The target was a DUF4878 domain-containing protein from Neisseriaceae.

Target sequence: MHKMFKWLAVAVVSGVLAACGGGGGSSPESAAKTFVEKSYQGDADAVVAMIHIPEEDKKPGVEEVISGKIKAGVAEQKDYAEKQNGVAEITTEPAQVSPNDSKRATVNVQIKFKNDKTRQDRVRLIEVDGNWKINL

Starting nanobody, numbered sequentially along the chain: QVQLVESGGGMVQPGGSLRLSCAASGFNFKSNNMSWVRRAPGKGPEWVSSIRFFPPSPLYADSVKGRFTISRDNAKNTLYLQMNSLKPEDTALYYCAKDRGDSRYGSLDWGQGTQVTVSS

All structures and outcomes here were computed predictions, and none was confirmed by experiment.

The first step changed binder Ser50 to Asp in CDR2, with Asp102 to Ile and Leu108 to Asp in CDR3. The starting design served as the template, meaning the best design so far, but it had no reliable placement on the target from which to read contacts. Judged against it, the variant's predicted hold was looser. The variant could not be placed reliably either, so the loss had no structural explanation.

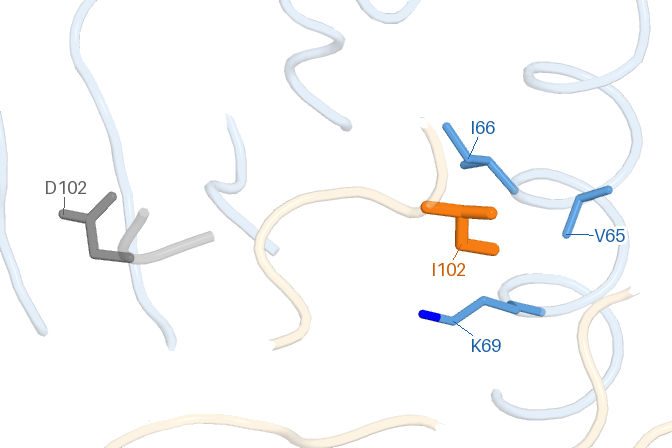
Asp102 to Ile is shown with target Val65, Ile66 and Lys69, with the old side chain gray, the new one orange and target residues blue. Here and below, any dashes link polar atoms that lie close in one sampled model; the text counts only contacts that most of the models share.

The next step combined Ser35 to Arg in CDR1 with Asp99 to Gly and Arg104 to Leu in CDR3, none of which had known partners. Together, these substitutions decreased predicted affinity. The binding geometry remained uncertain, and no single substitution could be blamed.

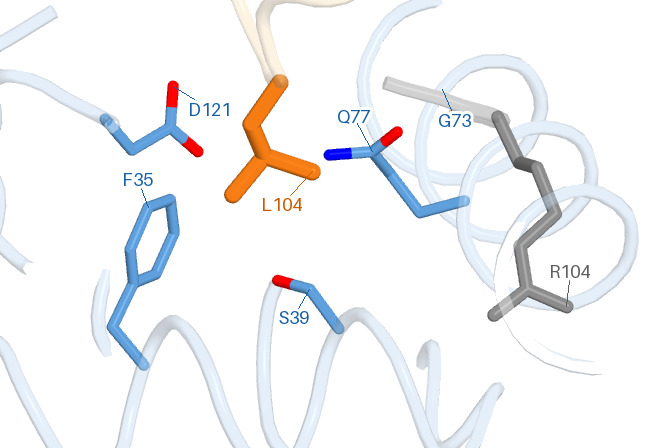
Binder Arg104 to Leu is shown with target Phe35, Ser39, Gly73, Gln77 and Asp121.

Binder Leu59 to Lys put a positive charge in place of a hydrophobic CDR2 residue whose contacts were likewise undefined. Predicted affinity worsened. No trustworthy complex emerged to explain why, and the starting design remained the template.

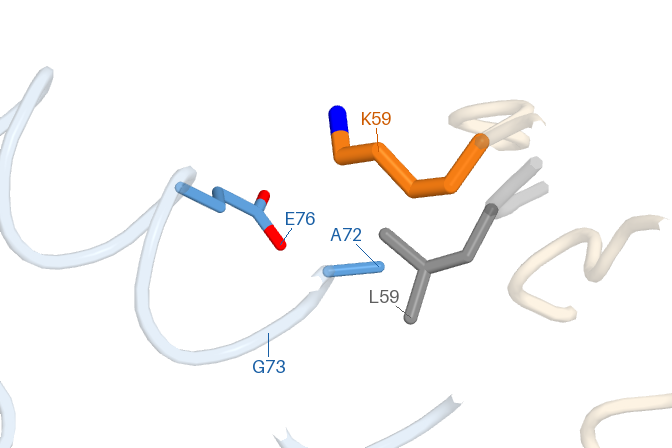
Leu59 to Lys is shown with target Ala72, Gly73 and Glu76.

Asp99 to Glu lengthened a CDR3 side chain with no assignable partner by one methylene group, keeping its charge. The model suggested that this left affinity higher than before. The binder now took a defined position, with Glu99 forming a salt bridge to Lys69 in a target helix. The extra length probably let the carboxylate reach the lysine more readily. This variant became the template.

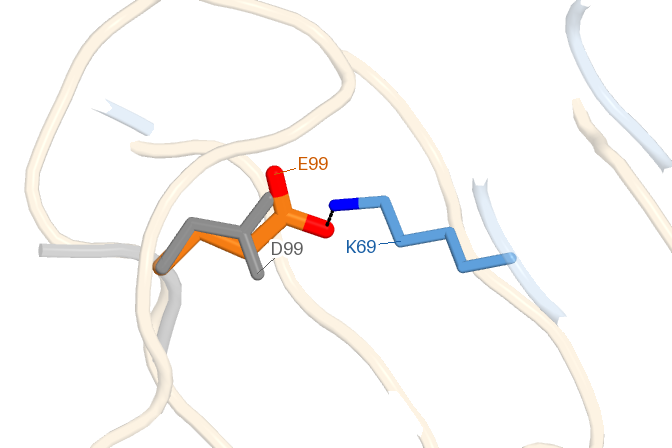
Asp99 to Glu is shown with target Lys69.

Binder Ser50 to Arg was then combined with Ser103 to Asn and Tyr105 to Phe in CDR3. Ser50 had grazed target Lys69, while the other two had no lasting contacts. Against the template, the modelled hold was neither firmer nor looser.

The binder shifted, and Arg50 still only brushed target Lys69. Asn103 hydrogen-bonded to that lysine and lay against target Leu136, while Phe105 met target Val65 and Lys69. Binder Arg104 also gained packing with target Pro54 and salt bridges to Glu56 and Asp57. The cost of stripping water from polar groups may have offset these additions, and the substitutions were not kept.

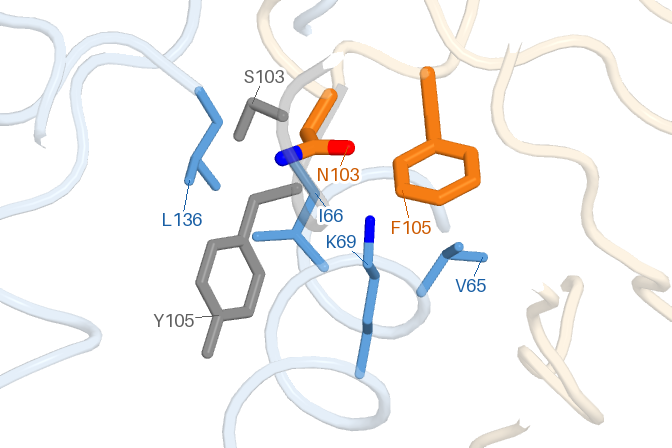
Tyr105 to Phe and Ser103 to Asn are shown with target Val65, Ile66, Lys69 and Leu136.

Binder Tyr105 to Gly removed an aromatic side chain that had no consistent partner. The substitution did not appreciably alter predicted affinity. The binder moved, leaving Gly105 just within reach of target Glu56. The ring seemed to contribute little in this setting, and the template stayed as it was.

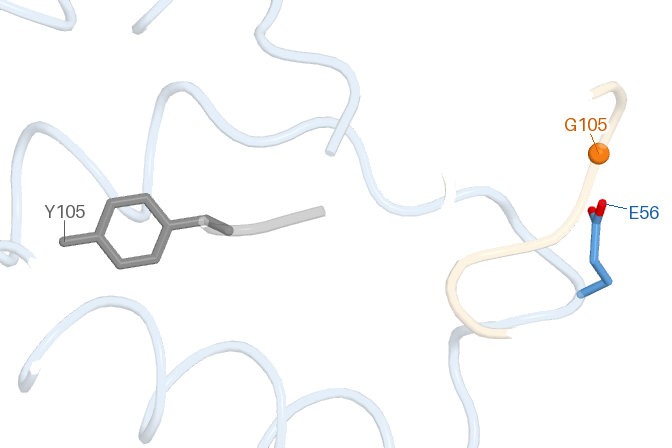
Tyr105 to Gly is shown with target Glu56.

Ser107 to Arg replaced a CDR3 residue that had lightly touched target Asp57. Computed affinity was roughly maintained. In a shifted complex, Arg107 rested against Asp57 and binder Tyr105 against target Pro54. The opposite charges met without forming a salt bridge, which may explain the lack of benefit. Ser107 was retained.

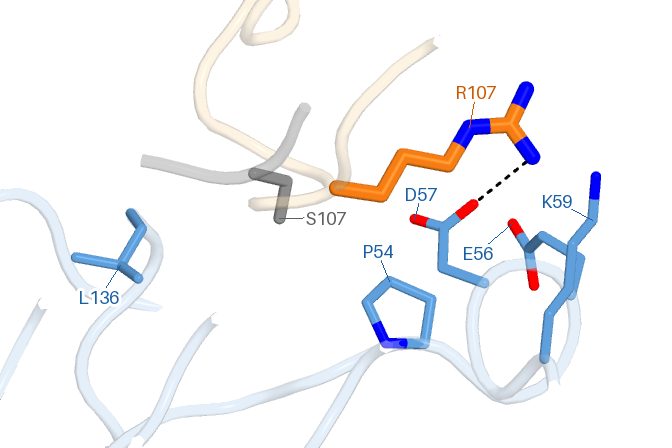
Ser107 to Arg is shown with target Pro54, Glu56, Asp57, Lys59 and Leu136.

Another step changed binder Ser50 to Glu, Glu99 to Gln and Arg100 to Asp. Ser50 had skimmed target Lys69, Glu99 had paired with its charge, and Arg100 in CDR3 had made glancing contact with target Pro54, Arg124 and Leu136. The model put affinity lower than before and could no longer position the binder with confidence. Loss of the salt bridge was a plausible cause, although all three substitutions altered charge.

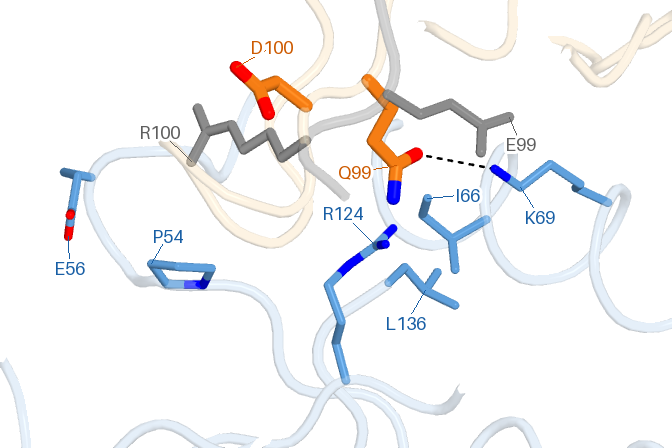
Arg100 to Asp and Glu99 to Gln are shown with target Pro54, Glu56, Ile66, Lys69, Arg124 and Leu136.

Binder Leu59 to Asn, Glu99 to Arg and Gly106 to Tyr were tried together. Leu59 had lain on the target helix at Ala72, Gly73 and Glu76, Glu99 had bridged to target Lys69, and Gly106 in CDR3 had no stable contact. Compared with the template, the predicted hold was far looser, and no dependable complex remained. A positive charge facing the lysine and a polar amide in place of leucine could both have hurt, but their effects could not be separated from that of the tyrosine.

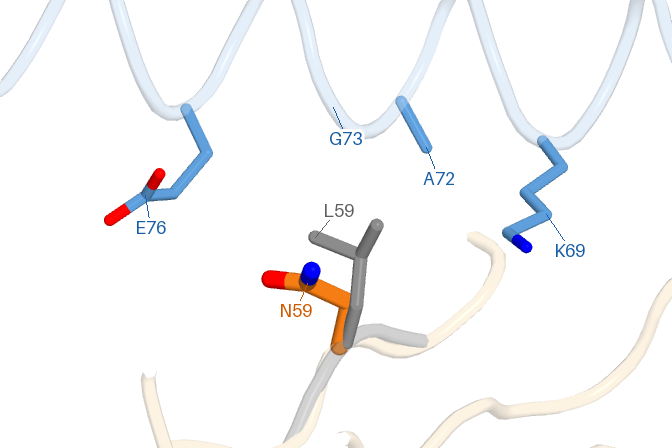
Leu59 to Asn is shown with target Lys69, Ala72, Gly73 and Glu76.

Binder Glu99 to Gln was next made alone, exchanging the partner of target Lys69 for a neutral residue of similar size. The substitution decreased predicted affinity and left the placement uncertain. Since glutamine offered the length without the charge, and the original aspartate the charge without the length, the position appeared to need both.

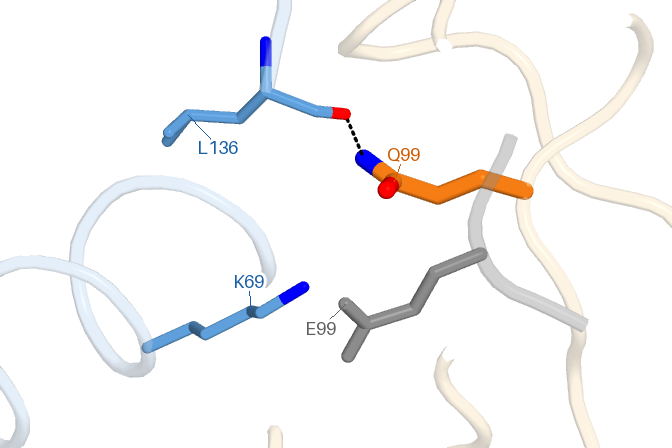
Glu99 to Gln is shown with target Lys69 and Leu136.

The following step joined binder Ser50 to Glu, Leu59 to Gly and Asp102 to Met. Ser50 had sat at the edge of target Lys69, Leu59 had covered target Ala72, Gly73 and Glu76, and Asp102 had no regular partner. Predicted affinity worsened greatly, and the new contacts could not be established. Removing the leucine was a reasonable suspect, though this step did not isolate it.

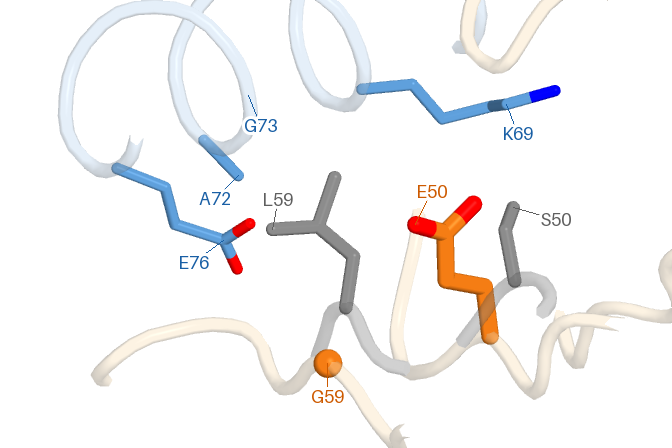
Leu59 to Gly and Ser50 to Glu are shown with target Lys69, Ala72, Gly73 and Glu76.

Gly106 to Leu added a branched hydrophobic side chain at a CDR3 position that had not steadily engaged the target. According to the model, affinity was higher than before. The binder adopted a different orientation, with Leu106 against target Val65. Burial of nonpolar surface probably helped, and replacing glycine may also have restrained the loop. The new template carried both Glu99 and Leu106.

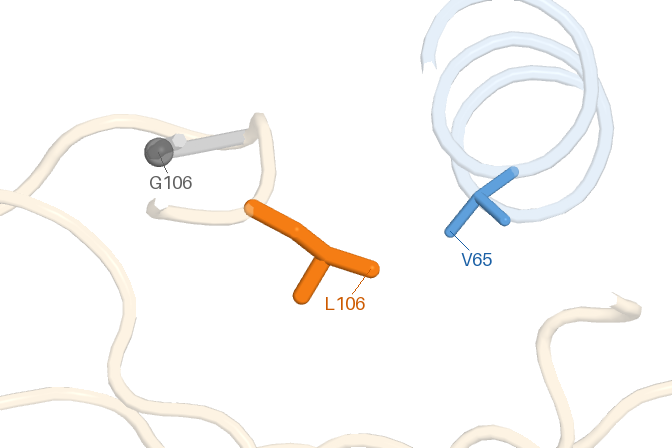
Gly106 to Leu is shown with target Val65.

Binder Leu59 to Gly, now on its own, removed the side chain that still rested on target Ala72, Gly73 and Glu76. Judged against the new template, the modelled hold was far looser, with no credible docking arrangement. Alanine and glycine leave a shallow patch on a helix that a larger nonpolar side chain can cover. Leucine probably did that job, a reading consistent with the earlier variants bearing lysine or asparagine here.

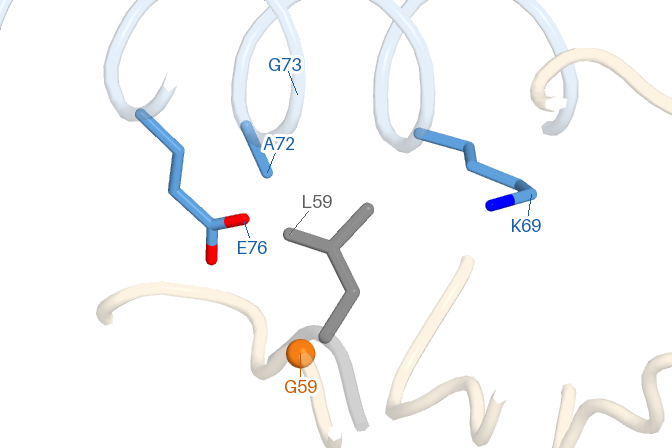
Leu59 to Gly is shown with target Lys69, Ala72, Gly73 and Glu76.

Ser103 to Gly, Tyr105 to Gly and Leu108 to Phe were then introduced in CDR3. In this template, Ser103 had touched target Leu136 and hydrogen-bonded to its backbone. Tyr105 had packed against target Pro54, Ile66 and Leu136 and hydrogen-bonded to Asp57, while Leu108 had contacted target Asp57, Lys59 and Val62. The combined change greatly increased predicted affinity.

As the binder shifted, the Gly103 backbone formed hydrogen bonds to target Arg104 and Asn135, and the Gly105 backbone also bonded to Asn135. Phe108 settled on target Ile66. The binder's own Arg104 gained a backbone hydrogen bond to target His52, and Leu106 packed against target Ile51 and bonded to His52, backbone to backbone. In exchange, Leu106 left target Val65, and binder Asp102 lost a salt bridge to target Arg124. Small, flexible glycines may have let the main chain approach the target's loops while phenylalanine covered nonpolar surface, but no one substitution could be credited. All three entered the template.

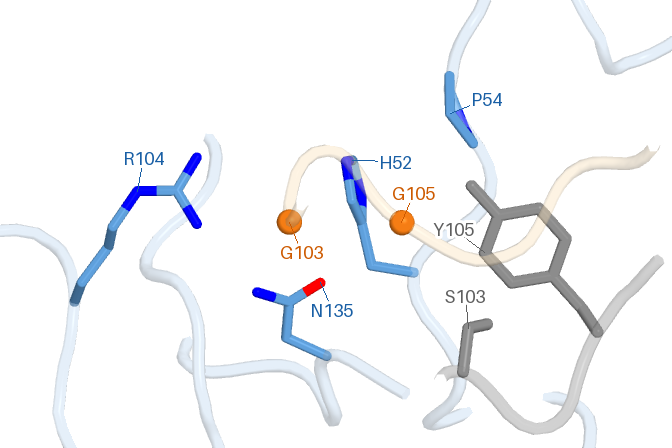
Tyr105 to Gly and Ser103 to Gly are shown with target His52, Pro54, Arg104 and Asn135.

The next step changed binder Leu59 to Asn, Gly105 to Tyr and Phe108 to Val. On the target, these residues had respectively covered the patch around Ala72, hydrogen-bonded to Asn135 and pressed against Ile66. Computed affinity worsened sharply, and the binder's position became unreliable. Lost packing at positions 59 and 108, or crowding at 105, could each have contributed.

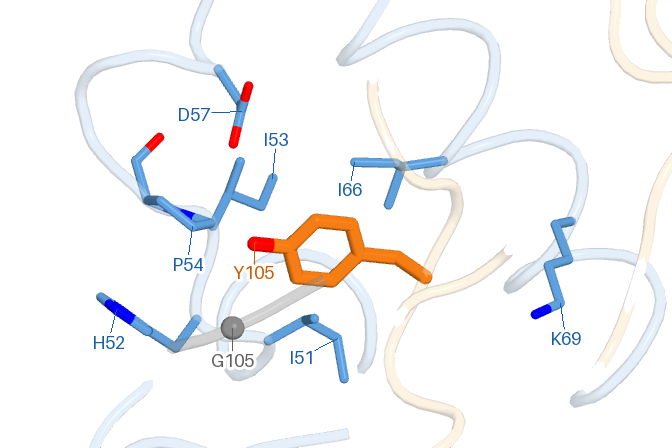
Gly105 to Tyr is shown with target residues including Ile51, His52, Pro54, Asp57 and Ile66.

Binder Leu106 to Trp enlarged a residue that had nestled against target Ile51 and Ile66 and shared a main-chain hydrogen bond with His52. The model suggested that this left affinity lower than before. Trp106 still met both isoleucines and also reached target Leu136, but the binder shifted. Its residues 104 and 106 lost their hydrogen bonds to target His52, and Ser107 lost its packing on target Pro54. The bulky indole probably pushed the loop out of its close fit, and Leu106 was kept.

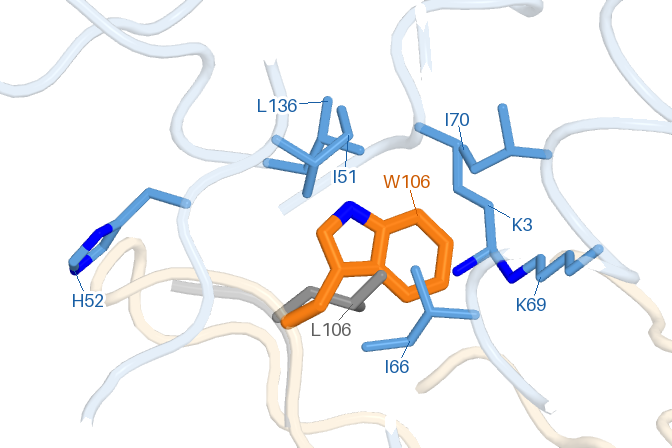
Leu106 to Trp is shown with target residues including Ile51, His52, Ile66 and Leu136.

Ser31 to Asp placed a negative charge at a CDR1 position with no persistent target contact. Relative to the template, the predicted hold was far looser. Asp31 found no steady partner either, although binder Trp110 in the framework lost its contact with target Val65. The local contacts did not explain so large an effect.

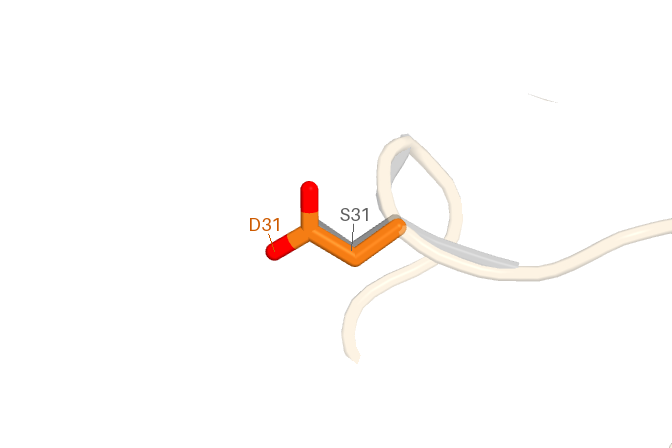
Ser31 to Asp is shown, with no target residue near enough to draw.

Asn28 to Thr exchanged one neutral polar residue for another at a CDR1 site that also lacked a steady partner. The substitution did not noticeably alter predicted affinity. Thr28 stayed clear of the target, and although binder Ser107 lost its hydrogen bond to target Asp57, there was no evident cost. The template was unchanged.

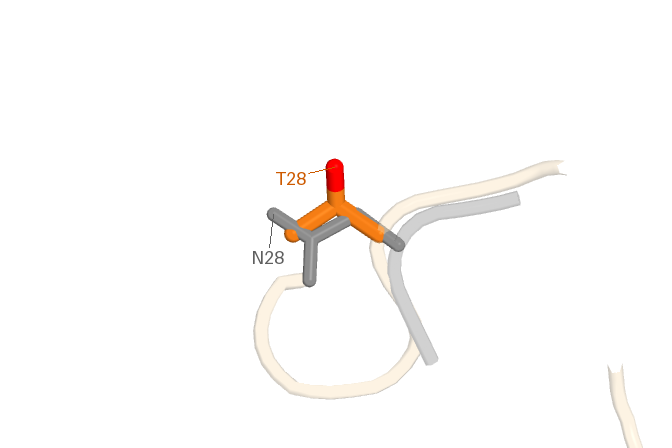
Asn28 to Thr is shown, with no target residue in drawing range.

The best design overall carried Asp99 to Glu, Ser103 to Gly, Tyr105 to Gly, Gly106 to Leu and Leu108 to Phe. It was predicted to bind far better than the starting nanobody, with moderate confidence in the modelled interface.

Final sequence: QVQLVESGGGMVQPGGSLRLSCAASGFNFKSNNMSWVRRAPGKGPEWVSSIRFFPPSPLYADSVKGRFTISRDNAKNTLYLQMNSLKPEDTALYYCAKERGDGRGLSFDWGQGTQVTVSS

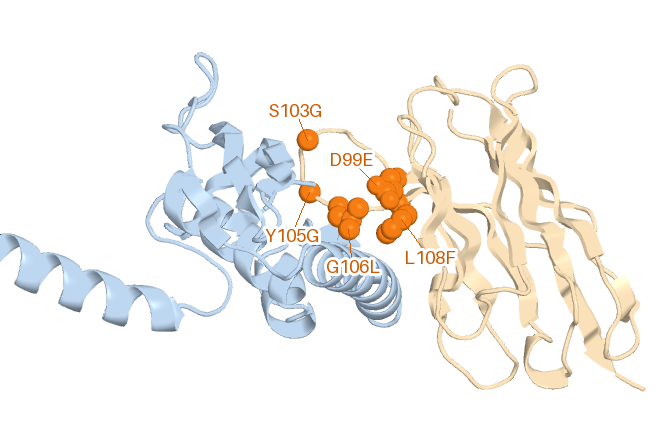
The whole final complex is shown with the target pale blue, the binder pale orange and the side chains that differ from the start as orange spheres.

The predictions favored a binder that covered the target's helical surface from Val65 to Glu76 with nonpolar side chains and met its Lys69 with a negative charge. In the binder, this meant leucine at position 59 and glutamate at 99. Framework residues Val37, Pro45, Trp47 and Trp110 gathered around target Val65, with Trp47 extending over Gly68, Lys69 and Ala72.

In CDR3, the predictions favored glycines at 103 and 105 together with phenylalanine at 108, and a medium-sized hydrophobic residue, leucine, at 106. This combination gave backbone hydrogen bonds to target His52, Arg104 and Asn135, and packing on target Ile51 and Ile66. Binder Arg100 and Arg104 supplied positive partners for target Asp57 and Glu56 respectively, and Ser107 hydrogen-bonded to the same Asp57. The predictions argued against shortening or neutralizing binder Glu99, putting glycine or a polar residue at 59, enlarging 106 to tryptophan, or placing aspartate at 31.